# Substitutions in an antibody Fv against a DUF2442 domain-containing protein

The antibody Fv covers a mixed polar and hydrophobic surface on a DUF2442 domain-containing protein from the Terrabacteria group. The heavy chain lies mainly over the target's N-terminal segment, while the light chain spans short helices and an acidic loop. All structures and binding effects described here come from computation, and none has been measured in the laboratory.

Target sequence: MEYLPCVVQALAGDDFTVYAYFSDGSVRRADIKPLIEQGGVFAQLSDEDFFSSRLTVMNGAVAWDVAGNHDETSCVDLDPWNMYETCECVADPLAEDAA

Starting design: VH: DVQLQESGPSLVKPSQTLSLTCSVTGDSVSRGVWSWIRKFPGNRLEYMGYVNYYGETYYNPSLKSRISITRDTSKNQYYLDLNSVTTEDTATYYCANYSLPYWGQGTLVTVSA VL: DIVLTQSPATLSVTPGNSVSLSCRASQSVLMSLHWYQQKSHESPRLLIKYASELESGIPSRFSGSGSGTDFTLSINSVETEDFGMYFCQQFFLRPATFGGGTKLEIK

Computed backbone of the complex, before any changes:
Amino acid sequence: MEYLPCVVQALAGDDFTVYAYFSDGSVRRADIKPLIEQGGVFAQLSDEDFFSSRLTVMNGAVAWDVAGNHDETSCVDLDPWNMYETCECVADPLAEDAA
Amino acid sequence: DVQLQESGPSLVKPSQTLSLTCSVTGDSVSRGVWSWIRKFPGNRLEYMGYVNYYGETYYNPSLKSRISITRDTSKNQYYLDLNSVTTEDTATYYCANYSLPYWGQGTLVTVSA
Amino acid sequence: DIVLTQSPATLSVTPGNSVSLSCRASQSVLMSLHWYQQKSHESPRLLIKYASELESGIPSRFSGSGSGTDFTLSINSVETEDFGMYFCQQFFLRPATFGGGTKLEIK
């Protein structure tokens, strides 16, 4: 049985980008803009300030707390295994190169 | 060679708690992510929730106030408790690993007065 | 929740013919869709993962295609062992959800 990492930190990037930091130390990058443009539950994230300010981690997953009250039944919630398996693995955007 | 086997009562009365056990062999419950899924009459499947490596849980919001998933690593088992059941909870209940190639055989639970 | 709508509900086929089963999502799930087979008195069996990846041990007559909201499972030259229920499942957003199923039966 494989280890299934969970998300420990989420960081909003530019232009509706999310960086998910996983418990194994890896980082995944997801581009949410196309999903917002296609509508559905992501349409409510179309304001970039709202996108950034409501981004959080809930139960080991990237989520948007759209109601602002940590109500799991009303959040937009990405499956963490799906992100780990399908999103681009990237270098830590907050890291600096060693001199 | 991971195997999962559901066990528990086949008949539960309305308003009671449905309690099921999944026994896992071939891997440790402390190392995986373990799910409960149910199939209603008429073949509708519902993902109920899971427990992860750290003992943290995720529950389908439709069940959040009624569901509990726990584990006992010393017995290599994990459990489903579903409170306040009604006849609408009559279903075949499966335990499964989160990455999905391993499913138990399923156990039919009937909720009837 | 993401609703997955499968069609047709029942598909009658003579063994040796080919079929296609449809799964439509209420919003995009990108490529994050699995296909399962469930025969009578058995647990579900994973056939296709990530819309198009054939699971190890599954016959090559099974194939998957599609992305976004429209997905297809194809069975080339149906065999008698293929009769049963077929479900799609998305795992892009939590909770994971399943389609209502397509019953494949002998004509």

Residues are numbered sequentially along each chain, without an antibody numbering scheme.

Trial 1. Light F91N, placed in the starting design, shifts predicted binding favorably. In CDR-L3, Phe91 packs against target Trp81, whereas asparagine hydrogen-bonds to the neighboring Asn82. An amide that pairs with another amide appears to suit this site better than an aromatic ring. The substitution is carried forward.

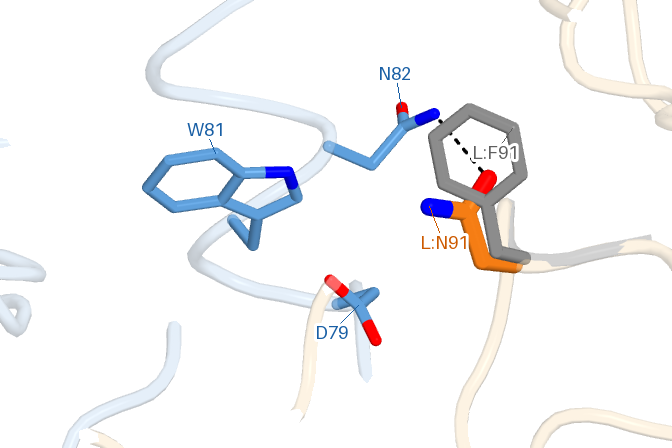
Light F91N beside target Asp79, Trp81 and Asn82, with the old side chain in gray, the new one in orange and target residues in blue. In every panel, a dashed line is a polar contact in that particular model; only those that persist from model to model count as bonds in the text.

Trial 2. The light L93F variant underperforms the best design so far in predicted binding. Leu93 of CDR-L3 rests on target Phe42 and Leu78, and phenylalanine keeps both while adding Val41. The contacts do not explain the loss, although a rigid ring may fit this hydrophobic patch less comfortably. Leucine stays.

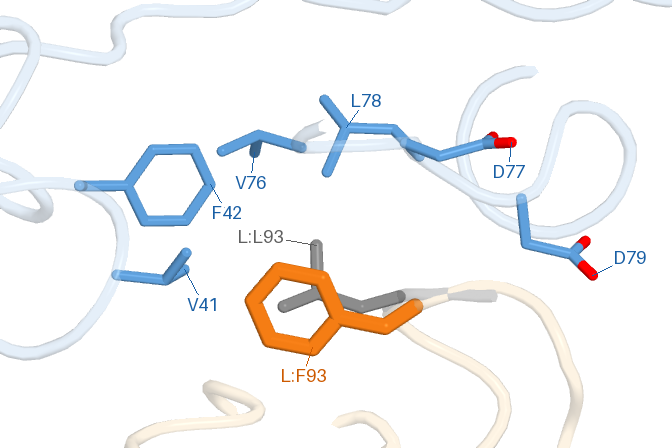
Light L93F with target Val41, Phe42 and Leu78.

Trial 3. Light R94T severely compromises predicted affinity. Arg94, also in CDR-L3, forms a salt bridge and a backbone-to-backbone hydrogen bond with target Asp77, hydrogen-bonds to the backbone of Met58 and Asn59, and lies along Asp77, Asp79 and Pro80. With threonine, the complex cannot be modelled reliably, so its contacts are unknown. A short, neutral side chain presumably lacks the reach and charge this acidic site favors. Arginine is retained.

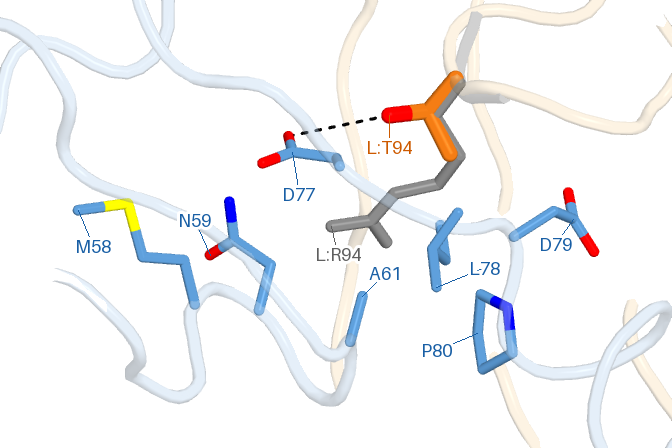
Light R94T with target Met58, Asn59, Asp77, Asp79 and Pro80.

Trial 4. Light L30D and light F92L together seem to help predicted binding. In CDR-L1, Leu30 packs against target Leu35, which aspartate only grazes. In CDR-L3, leucine gives up the contacts of Phe92 with target Leu35 and Leu78 but keeps Phe42 and the backbone hydrogen bond to Asp79. Nearby, light Ser28 settles against target Gln38, and light Asn91 adds a backbone hydrogen bond to Asn82. Less bulk may let the loops seat better, but neither substitution can be credited alone. Both are carried forward.

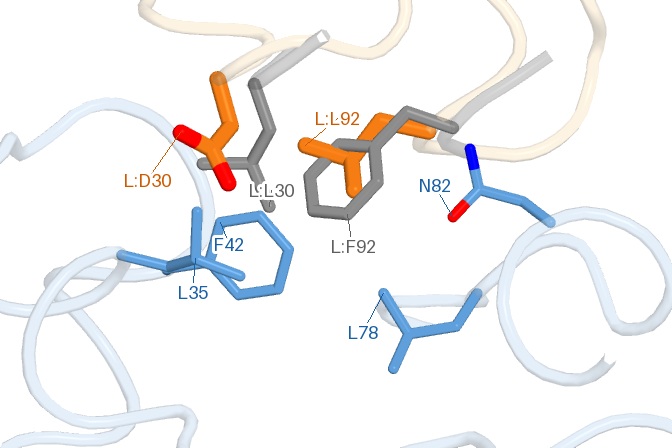
Light L30D and F92L with target Leu35, Phe42, Leu78 and Asn82.

Trial 5. Heavy N97D with light L92F is, in short, predicted to be far worse. Asn97 of CDR-H3 brushes target Met1, and aspartate finds no stable partner. The restored Phe92 keeps its backbone bond to target Asp79 but trades Phe42 for Leu35, and the light Ser28 packing and Asn91 backbone bond gained in trial 4 disappear. Either the ring or the added negative charge near an acidic target could be responsible. Neither is kept.

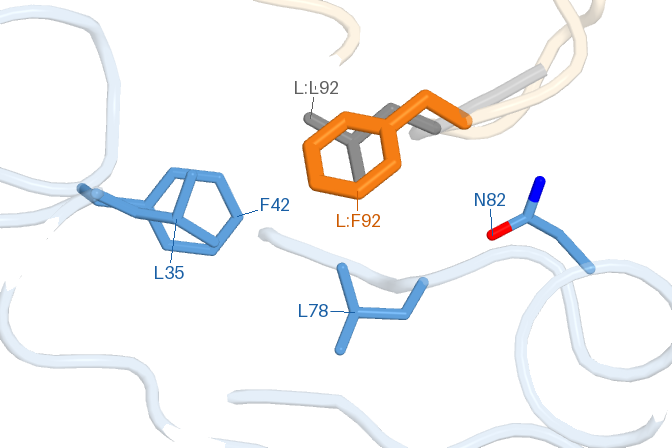
Light L92F with target Leu35, Phe42, Leu78 and Asn82.

Trial 6. With heavy E56P, predicted binding goes up. Glu56 of CDR-H2 scarcely reaches target Gly60, whereas proline packs against Cys6, Asn59 and Gly60. Heavy Tyr54 moves from target Cys6 to Tyr3, and heavy Ser99 gains a hydrogen bond to Glu2. The compact ring probably fits closely against these target loops, and it may also help by stiffening CDR-H2 or removing a negative charge. Proline is carried forward.

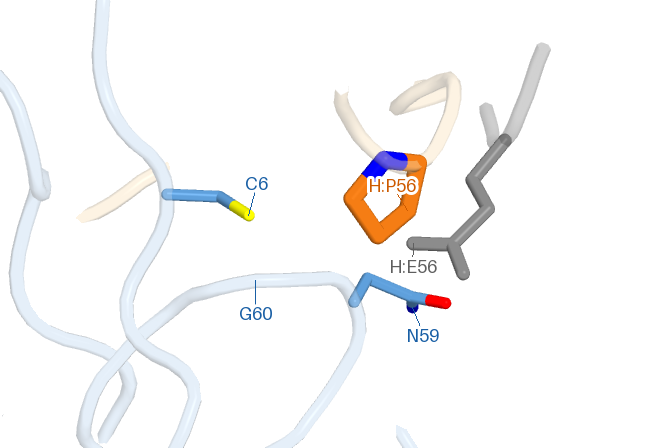
Heavy E56P with target Cys6, Asn59 and Gly60.

Trial 7. Light S28T, placed in the best design so far, leaves predicted binding about where it was. At this CDR-L1 position, serine and threonine both hydrogen-bond to target Gln38 and pack against it. The hydroxyl is preserved, and the extra methyl group appears to add little. Serine stays.

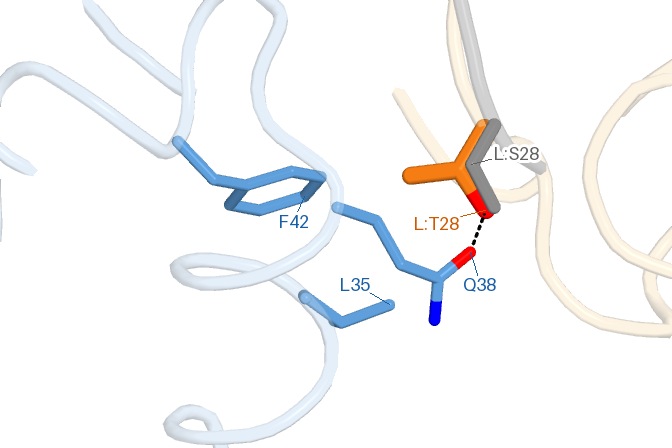
Light S28T with target Leu35, Gln38 and Phe42.

Trial 8. The variant carrying light S28Y and light L92Y falls short of the best design so far in modelled binding. Tyr28 lies against target Pro34, Leu35 and Gln38 but loses the hydrogen bond to Gln38. Tyr92 keeps the backbone bond to target Asp79 while exchanging Phe42 for Leu35 and Leu78. Light Gln27 also loses its hydrogen bond to the target Val41 backbone. The added packing apparently fails to repay the lost bonds, though the two effects cannot be separated. Both tyrosines are dropped.

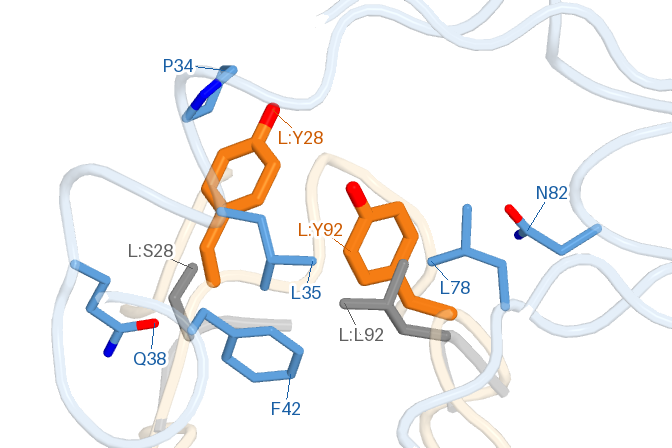
Light S28Y and L92Y with target Pro34, Leu35, Gln38, Phe42 and Leu78.

Trial 9. Light S32F reduces predicted affinity. Ser32 of CDR-L1 hydrogen-bonds to target Asn82, while phenylalanine packs against Asn82 and Thr86. Light Tyr50 also loses its hydrogen bond to target Glu85. A large nonpolar ring may crowd this polar face of the helix. Serine is retained.

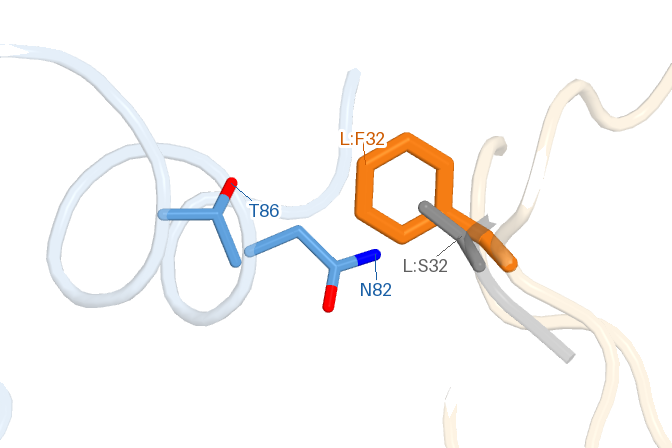
Light S32F with target Asn82 and Thr86.

Trial 10. Heavy V33A seems to matter little for predicted binding. Valine and alanine at this CDR-H1 position both pack against target Leu4, so a methyl group appears sufficient. The hydrogen bond from heavy Ser99 to target Glu2 is lost without evident cost. Valine stays.

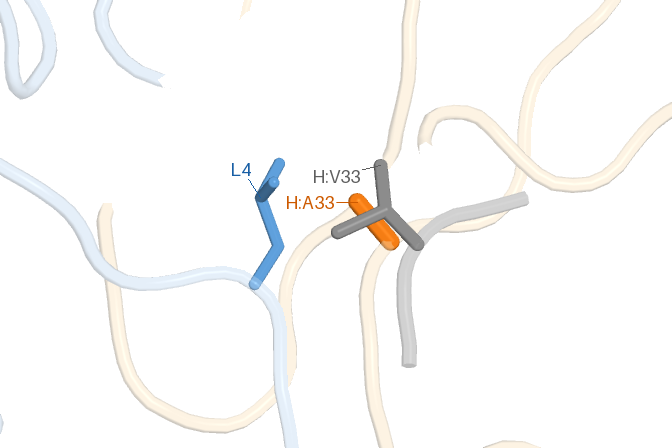
Heavy V33A with target Leu4.

Trial 11. Heavy Y50R is, in a word, worse by prediction. Both tyrosine and arginine at this CDR-H2 position make only glancing contact with target Leu4 and Pro80. Heavy Ser99 again loses its bond to target Glu2, but trial 10 tolerates that, so the contacts leave the result unexplained. One possibility is that the new charge sits poorly beside two nonpolar residues. Tyrosine is kept.

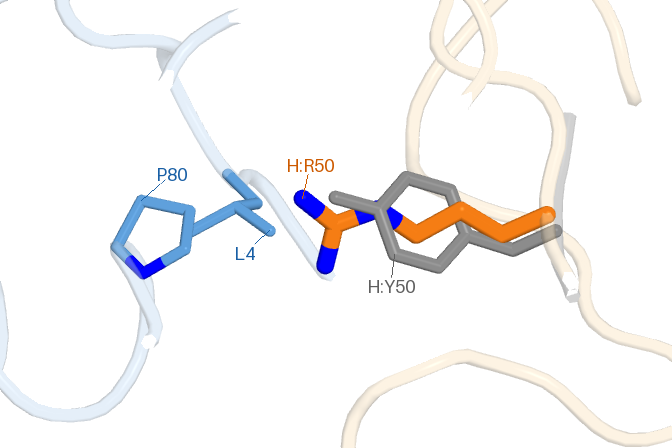
Heavy Y50R with target Leu4 and Pro80.

Trial 12. With heavy S99A, computed binding holds roughly steady. Ser99 of CDR-H3 hydrogen-bonds to target Glu2 through both backbone and side chain. Alanine packs against Leu4 instead, and heavy Val33 picks up target Trp81. Either the bonds contribute little or the new packing offsets them. Serine stays.

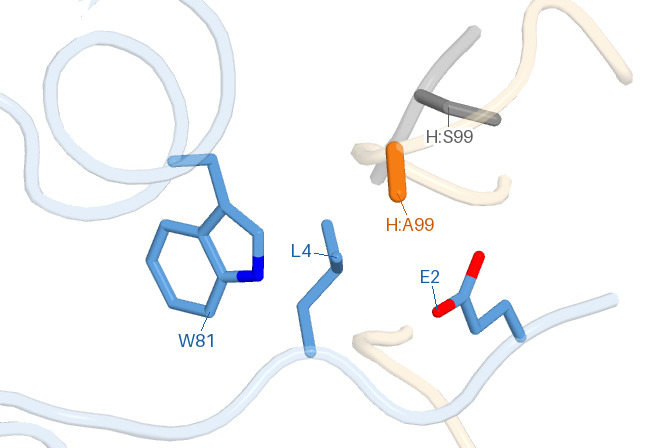
Heavy S99A with target Glu2, Leu4 and Trp81.

Trial 13. Light S32G, introduced into the best design so far, leaves predicted binding essentially unchanged. Glycine loses the serine's hydrogen bond to target Asn82 and hardly contacts that residue, while light Tyr50 now packs against it. Taken with trial 9, this suggests that small size matters more here than the hydroxyl. Serine is retained.

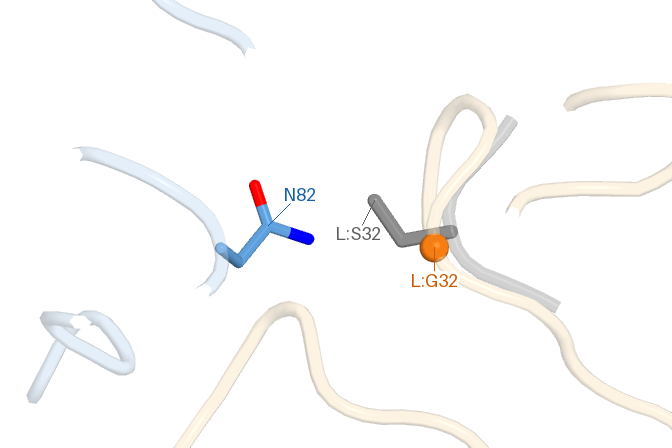
Light S32G with target Asn82.

Trial 14. The light R94M variant trails the best design so far in predicted binding. Methionine keeps the backbone bond to target Asp77 and packs along Asp77, Leu78, Asp79 and Pro80. It loses the salt bridge and the hydrogen bonds to the backbone of Met58 and Asn59. A long side chain seems to preserve the pose better than threonine does, without replacing arginine's charged tip. Arginine stays.

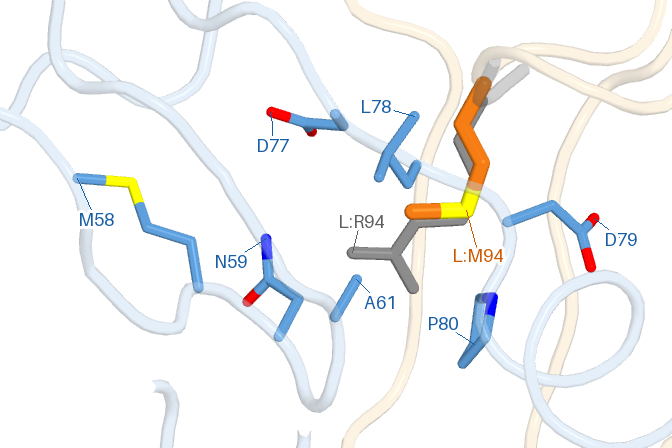
Light R94M with target Met58, Asn59 and Asp77 through Pro80.

Trial 15. Heavy N52L compromises predicted affinity. Asn52 of CDR-H2 hydrogen-bonds to the backbone of target Leu4, whereas leucine, similar in size but nonpolar, only skims Leu4 and Cys6. Heavy Pro56 also loses target Cys6, and heavy Tyr54 shifts there from Tyr3. The amide probably holds this loop in register with the target's N-terminal segment. Asparagine is kept.

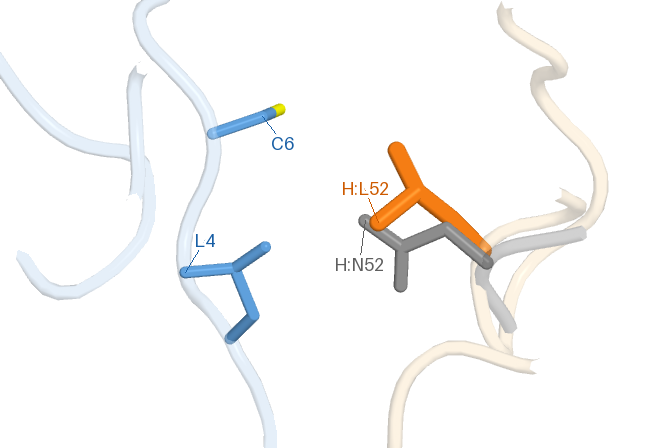
Heavy N52L with target Leu4 and Cys6.

Trial 16. Heavy Y54V and light R94Q together seem to hurt predicted binding. Tyr54 of CDR-H2 packs against target Tyr3, while the shorter valine makes no lasting contact. Gln94 hydrogen-bonds to target Asp77 through backbone and side chain, but lacks the salt bridge, the bonds to Met58 and Asn59, and the packing on Pro80. The result agrees with the other arginine replacements, although the valine's share is unknown. Neither is kept.

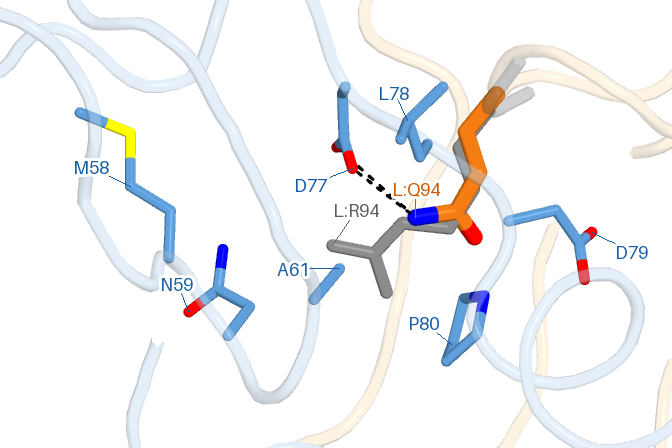
Light R94Q with target Met58, Asn59, Asp77, Asp79 and Pro80.

The best design overall is that of trial 6, which carries light L30D, F91N and F92L with heavy E56P. It is predicted to bind far better than the starting design, and its interface is modelled with confidence.

Final design: VH: DVQLQESGPSLVKPSQTLSLTCSVTGDSVSRGVWSWIRKFPGNRLEYMGYVNYYGPTYYNPSLKSRISITRDTSKNQYYLDLNSVTTEDTATYYCANYSLPYWGQGTLVTVSA VL: DIVLTQSPATLSVTPGNSVSLSCRASQSVDMSLHWYQQKSHESPRLLIKYASELESGIPSRFSGSGSGTDFTLSINSVETEDFGMYFCQQNLLRPATFGGGTKLEIK

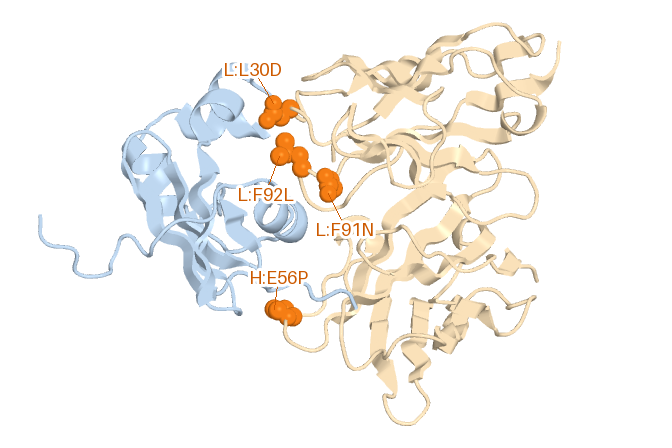
The final complex, with the target in pale blue, the binder in pale orange and the side chains that differ from the start as orange spheres.

For this target, the predictions favor an interface centered on CDR-L3. Light position 94 prefers arginine, which pairs with target Asp77 and reaches the backbone of Met58 and Asn59. Light 91 prefers asparagine facing target Asn82, and light 93 prefers leucine to phenylalanine against Phe42 and Leu78. Leucine at light 92 and aspartate at light 30 are favored as a pair. In CDR-H2, the predictions favor asparagine at heavy 52 to bond with the target Leu4 backbone, and proline at heavy 56 against Cys6, Asn59 and Gly60.

Small residues are interchangeable at several other positions: serine or threonine at light 28, serine or glycine at light 32, valine or alanine at heavy 33, and serine or alanine at heavy 99. The predictions disfavor neutral replacements for light Arg94, leucine at heavy 52 and arginine at heavy 50. They also disfavor new aromatic rings at light 32 and 93, and possibly at light 28 and 92, where rings are introduced only alongside another substitution.